# A minibinder for the peptidoglycan-binding protein of Arachnia propionica

A tryptophan in a surface loop marks this site on the peptidoglycan-binding protein of Arachnia propionica. The starting binder meets it, along with neighbouring loops and a helix, using two helices and their connecting loop. All structures and binding outcomes here are computed, not measured.

Target sequence: MTIERPGFSRRKLLSTAAVGVPAMGALSAVNLFGAPAAKANPYVPIDGLWGSGTTAGLQEVLGTPVDGVVSGQNEEWAGPNTALTSGWEWVPASDATGSTVISAMQSRIGVAADGLIGPETIRALAHYLKWSDDSGVLVEPSQVVGSLQGRVQDGWF

Starting binder: QSIEEIVERQFNKEMRAAHPDYFGGKIIKDPKAAQKAFQKAVKKIKKKMKKLKKKLEKLAAAQ

The binder's first helix lies against target Ile46, its loop runs past target Trp131, and its second helix sets Phe38 between target Asp47 and Pro141. Each round modifies and is compared with the best design so far. Mutations are carried forward only where stated.

## Round 1: Glu5Ala/Lys26Thr/Ile27Gln

In the binder's loop, Ile27 rests against target Lys130 and Lys26 grazes it; Glu5, in the first helix, has no steady partner. The predicted effect of these mutations is that binding gets weaker.

Gln27 hydrogen-bonds to target Ser132, but the pose shifts and binder Tyr22 and Phe23 lose contacts with target Ser147, perhaps outweighing the new bond.

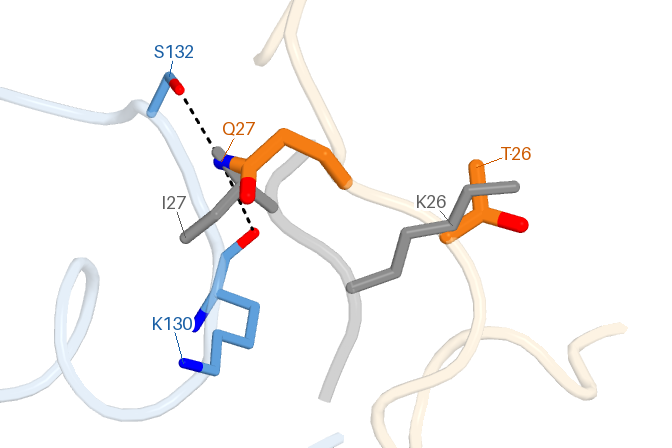
Ile27Gln/Lys26Thr with target Lys130 and Ser132, the old binder laid onto the new pose; old side chains are gray, new ones orange and target residues blue. These views use one predicted model apiece and draw its polar contacts as dashes; some don't hold up in repeat predictions, and the text doesn't count them.

## Round 2: Glu5Gln/Glu8Thr

On the binder's first helix, Glu8 lies against target Tyr43, while Glu5 makes no lasting contact. Swapping in glutamine and threonine is predicted to leave a weaker binder.

No reliable pose emerges, so contacts cannot explain the loss.

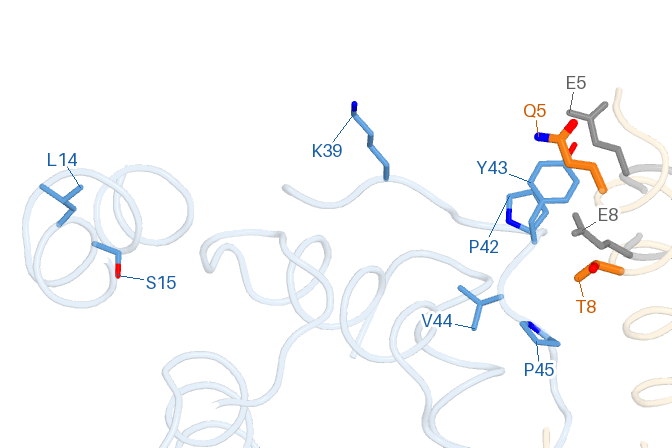
Glu5Gln/Glu8Thr with target residues including Pro42, Tyr43 and Pro45.

## Round 3: Glu8Thr/Tyr22Ala/Ile28Val/Pro31Val

Binder Glu8 touches target Tyr43, loop residues Tyr22 and Ile28 touch target Trp131, and Pro31, in the second helix, meets target Asp133. On this prediction, the mutations would make binding much stronger, and all are kept.

In a shifted pose, Thr8 contacts target Phe33, Tyr43 and Pro45 and hydrogen-bonds to Asn41. Ala22 and Val28 still touch the tryptophan, and Val28 pairs its backbone with target Lys130 and Ser132. Val31 spans target Trp131 to Asp133, and its backbone bonds to target Gln143, plausibly using the amide hydrogen that proline lacks. No single mutation can be credited.

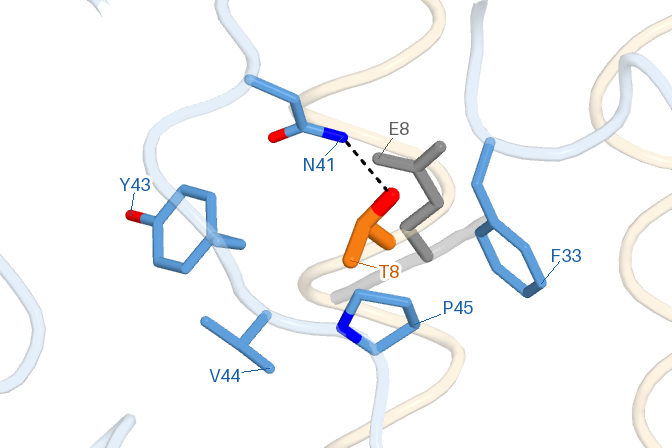
Glu8Thr with target Phe33, Asn41, Tyr43, Val44 and Pro45.

## Round 4: Asn12Glu/Lys29Gln/Phe38Asp/Lys50Arg

Binder Asn12 hydrogen-bonds to the backbone of target Val44 and Ile46, and Phe38 nestles among target Asp47, Gly48, Pro141 to Gln143, and Gly146. Lys29 and Lys50 brush target Ser132 and Leu32, respectively. With these mutations in the binder, predicted affinity falls sharply.

The pose is uncertain. Trading an aromatic ring for a carboxylate beside target Asp47 is one plausible cause.

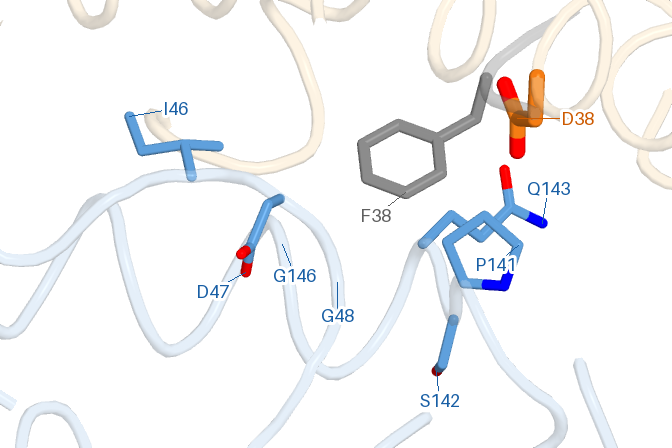
Phe38Asp laid onto the earlier pose, with target residues including Asp47, Gly48 and Pro141.

## Round 5: Gly24Leu/Phe38His/Val42Ile/Met49Ile

Along the binder's second helix, Phe38 and Val42 both touch target Asp47 and Pro141, and Met49 meets target Leu32. Loop residue Gly24 skims target Lys130. In silico, these mutations should lower affinity greatly.

The binder cannot be placed with confidence. Histidine keeps a ring, but may be too small and polar to replace phenylalanine.

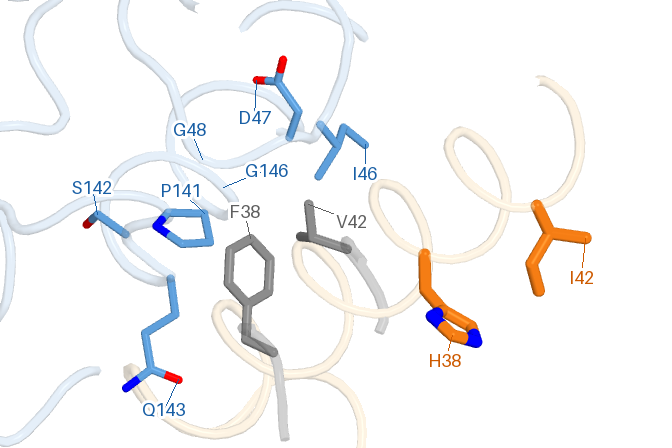
Phe38His/Val42Ile laid onto the earlier pose, with target residues including Asp47 and Pro141.

## Round 6: Gln35Tyr/Phe38Thr/Met49Ile

Binder Gln35 hydrogen-bonds to the backbone of target Pro141 and Gln143, residues that Phe38 also touches; Met49 rests on target Leu32. Relative to the best design so far, modelled binding deteriorates severely.

No dependable pose results. Aspartate, histidine and threonine at position 38 all accompany large losses, suggesting a need for a large nonpolar ring, although none is tested alone.

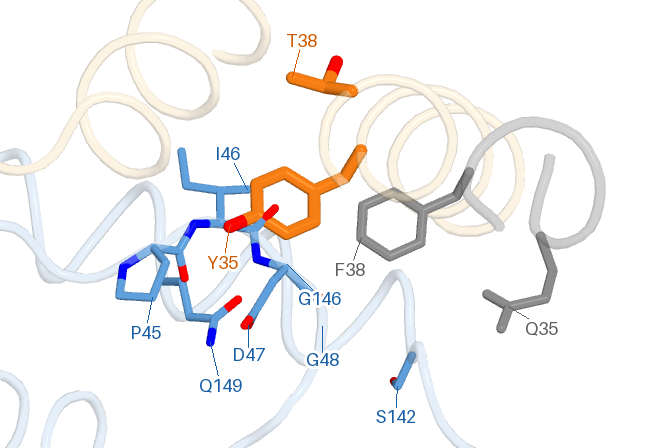
Gln35Tyr/Phe38Thr laid onto the earlier pose, with target residues including Asp47, Ser142 and Gly146.

## Round 7: Thr8Met/Phe11Tyr/Ala22Phe/Val31Pro

Binder Thr8 bonds to target Asn41, Phe11 covers target Phe33, Ile46 and Asp47, and Ala22 and Val31 touch target Trp131. The expected effect is that binding gets much weaker.

Met8 adds contact with target Val44, and Tyr11 bonds to the backbone of target Ile46. However, Met8, Phe22 and Pro31 lack their predecessors' hydrogen bonds to target Asn41, Ser147 and Gln143, and Pro31 touches only target Asp133. These losses may dominate.

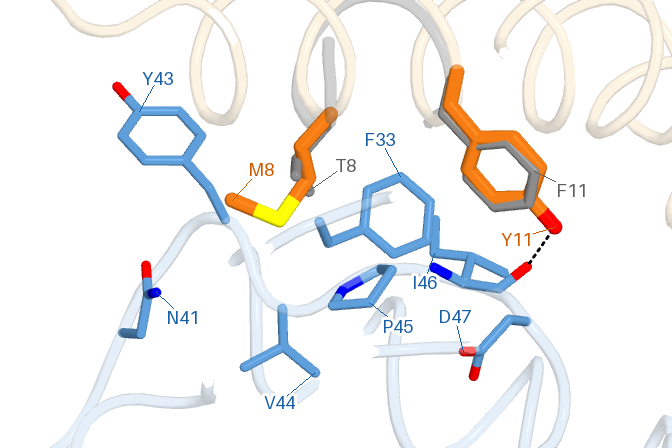
Thr8Met/Phe11Tyr with target residues including Asn41, Tyr43 and Ile46.

## Round 8: Arg9Val/Gly25Leu/Lys26Ala

Arg9, in the binder's first helix, leans on target Tyr43, while Gly25 and Lys26 just reach target Lys130. Swapping in these nonpolar residues is expected to leave a weaker binder.

The replacements keep those contacts, and binder Phe23 regains target Ser147, so the contacts do not explain the decline.

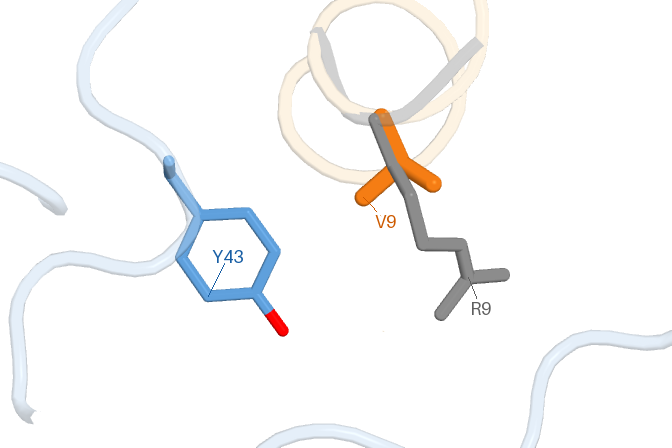
Arg9Val with target Tyr43, the old binder laid onto the new pose.

## Round 9: Arg9Lys/Gln39Ala

Binder Arg9 sits against target Tyr43, and Gln39, in the second helix, against target Pro141. On this prediction, the pair would make binding stronger. Both are carried forward.

Lys9 and Ala39 keep the same partners, and binder Phe11 gains target Pro45. A methyl group may suffice against the nonpolar ring of Pro141, but neither mutation is isolated.

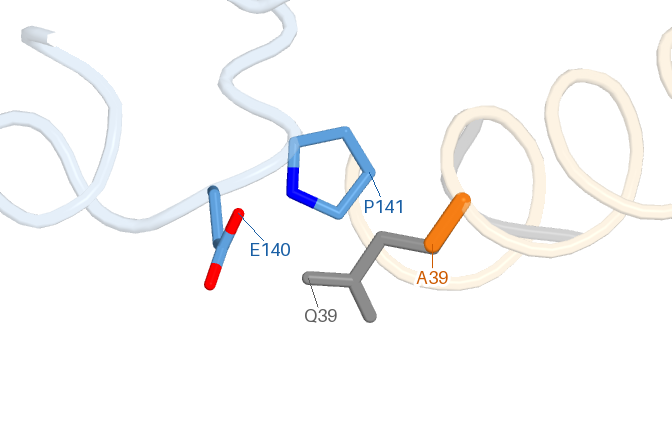
Gln39Ala with target Glu140 and Pro141.

## Round 10: Glu4Ile/Val28Glu

Early in the binder's first helix, Glu4 touches target Phe33 and Gly34 and bonds through its backbone to target Asn41. Val28 lies on target Trp131 and pairs with the flanking backbone. When these mutations enter the binder, computed affinity drops steeply.

The pose is unresolved. Valine favors extended backbone and suits an aromatic neighbour, so glutamate may disturb both pairing and packing.

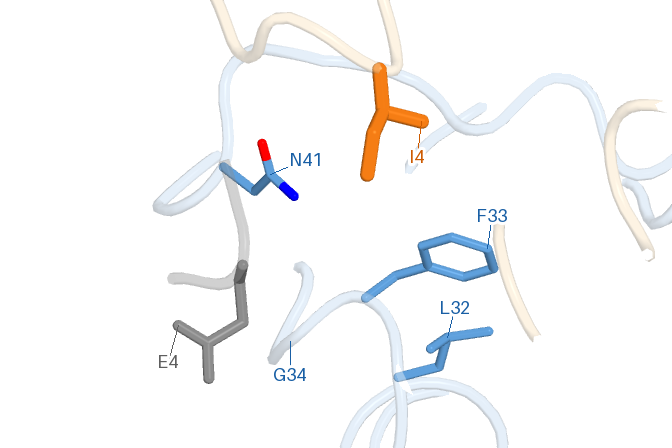
Glu4Ile laid onto the earlier pose, with target Leu32, Phe33, Gly34 and Asn41.

## Round 11: Glu4Asp/Lys9Met/Arg16Glu

On the binder's first helix, Glu4 meets target Phe33 and Lys9 meets target Tyr43. Arg16 lies across target Ile46 and forms a salt bridge with target Asp154. In silico, the mutations should lower affinity substantially.

No trustworthy pose appears. Charge reversal at position 16 could turn attraction to the aspartate into repulsion.

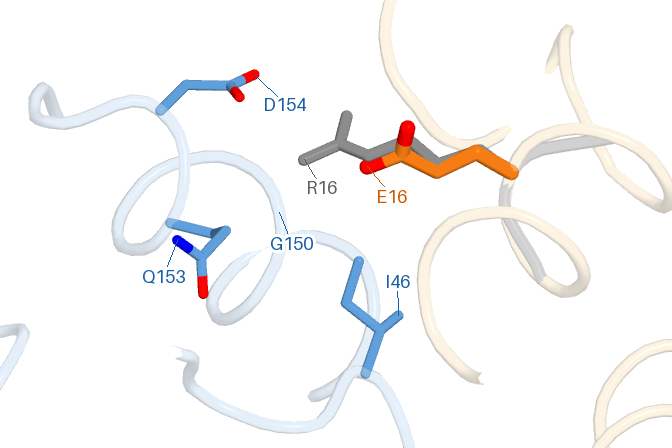
Arg16Glu laid onto the earlier pose, with target Ile46, Gly150, Gln153 and Asp154.

## Round 12: Glu5Gln/Asp21Gln/Gly24Ser

Binder Glu5 now contacts target Pro42 and Tyr43; loop residues Asp21 and Gly24 graze target Trp131 and Lys130, respectively. Relative to the best design so far, predicted binding improves, and all three mutations stay.

Gln5 keeps target Tyr43, Gln21 remains peripheral, and Ser24 has no steady partner. Binder Arg16 gains a bond to the backbone of target Gly150 and Val31 settles against target Trp131, while contacts with target Phe33 and Asn41 are lost. Shedding negative charge may suit a site bearing several aspartates. Glu5Gln and Glu8Thr, unfavorable together in round 2, are now both present, so context appears to matter.

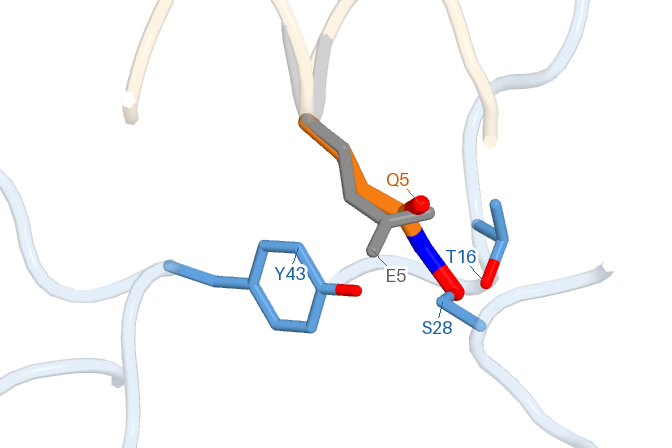
Glu5Gln with target Thr16, Ser28 and Tyr43, the old binder laid onto the new pose.

## Round 13: Ile6Lys/Lys29Glu/Lys58Ala

Binder Lys29 lightly touches target Ser132, whereas the helical Ile6 and Lys58 have no steady target contact. The predicted effect is that binding gets far weaker.

There is no reliable pose, and the sparse original contacts offer no explanation.

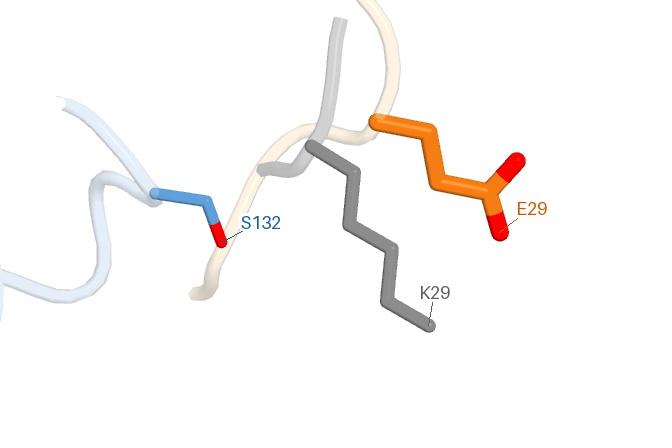
Lys29Glu laid onto the earlier pose, with target Ser132.

## Round 14: Lys26Glu/Lys29Glu

These lysines of the binder's loop only skim target Lys130 and Ser132, respectively. Swapping in glutamates is predicted to leave a much weaker binder.

Both remain marginal contacts, but the pose shifts. Binder Val28 loses its backbone bond to target Ser132, Val31 leaves target Trp131, and Phe11 leaves target Pro45. Repulsion from target Asp133 is a possible cause.

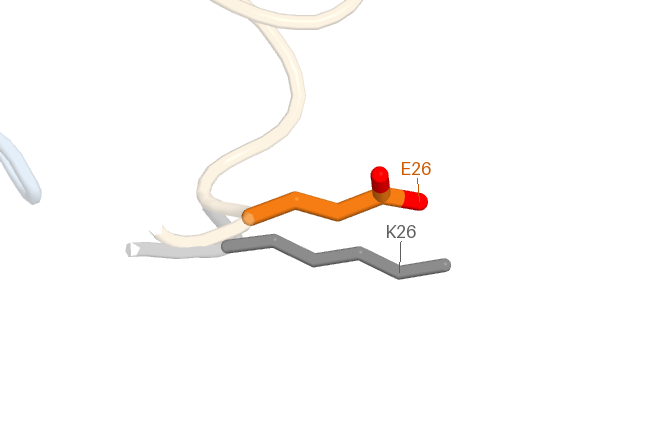
Lys26Glu, with no target residue close enough to draw.

## Round 15: Lys26Glu/Lys29Glu/Ala41Ser

The same lightly engaged lysines change along with Ala41, a second-helix binder residue without a steady target partner. On this prediction, binding would be far weaker.

The pose is undetermined, and serine evidently does not rescue the acidic loop.

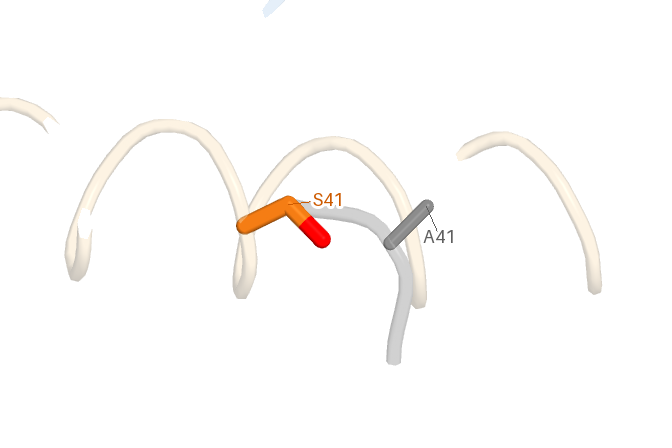
Ala41Ser laid onto the earlier pose, with no target residue near enough to show.

## Round 16: Ser2Thr/Lys26Glu

Ser2, near the binder's amino terminus, makes no lasting contact, and Lys26 brushes target Lys130. With these mutations in place, predicted affinity roughly holds; they are not retained.

Thr2 stays free and Glu26 peripheral, though binder Val31 loses target Trp131. This tolerance points to Lys29Glu, alone or through the combined charge, as the likelier liability in rounds 13 to 15.

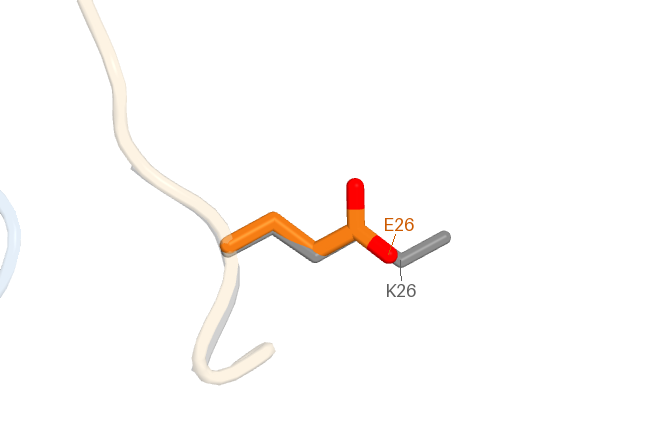
Lys26Glu, with no target residue within drawing range.

## Round 17: Ser2Phe/Ile3Met/Asn12Gln/Phe23Asp

Binder Asn12 bonds to the backbone of target Val44 and Ile46, and loop residue Phe23 covers target Ile46 and Gly150. Ser2 and Ile3 lack steady partners. In silico, the mutations should lower affinity sharply.

No convincing pose forms. Glutamine's extra methylene may misalign the hydrogen bonds, and aspartate is a poor partner for isoleucine.

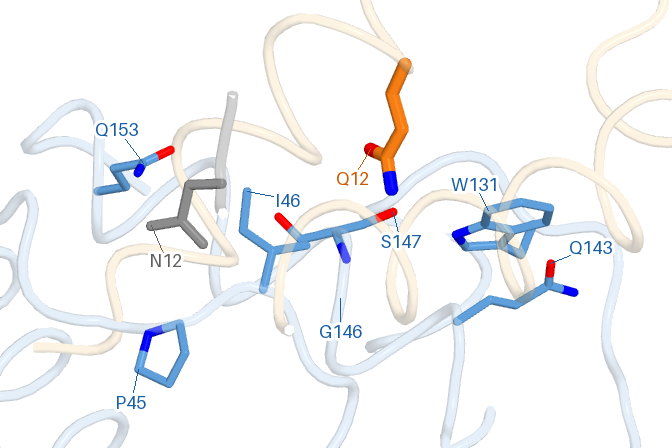
Asn12Gln laid onto the earlier pose, with target residues including Pro45, Ile46 and Gln153.

## Round 18: Asn12Arg/Ile27Lys/Lys29Gly/Ala34Arg

Binder Asn12 holds the target backbone at Val44 and Ile46, and Ala34, in the second helix, abuts target Trp131. Ile27 and Lys29 graze target Ser132. Relative to the best design so far, modelled binding deteriorates greatly.

The new contacts are uncertain, but arginine may be too bulky for either position.

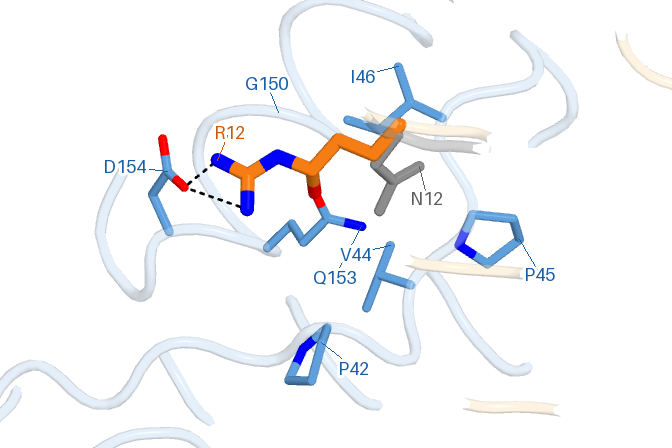
Asn12Arg with target residues including Val44, Ile46 and Asp154.

## What the target wants from a binder

The best design overall comes from round 12. It carries Glu5Gln/Glu8Thr/Arg9Lys/Asp21Gln/Tyr22Ala/Gly24Ser/Ile28Val/Pro31Val/Gln39Ala and is predicted to bind far better than the start, with a confidently modelled interface.

Final binder: QSIEQIVTKQFNKEMRAAHPQAFSGKIVKDVKAAQKAFAKAVKKIKKKMKKLKKKLEKLAAAQ

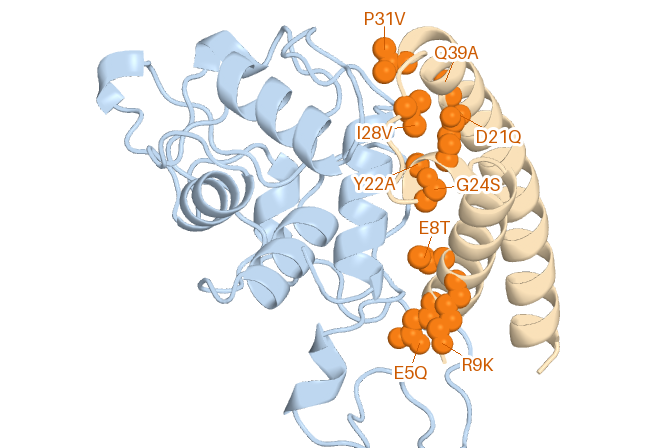
The final complex, with the target pale blue, the binder pale orange and side chains that differ from the start as orange spheres.

Around target Ile46, the predictions favor nonpolar cover from binder Phe11, Met15 and Phe23, a short amide at position 12 to bond with the target backbone, and Arg16 to pair with target Asp154. Around target Trp131, they favor compact nonpolar side chains at binder positions 22, 28, 31 and 34, with backbone pairing at 28. Near target Pro141, they favor the ring of binder Phe38 and the amide of Gln35, supported by Ala39 and Val42.

They disfavor polar replacements at binder position 38, longer side chains at 12, proline at 31, arginine at 34, and acids at 16, 23, 28 or 29. Because every round combines mutations, each of these preferences remains an inference.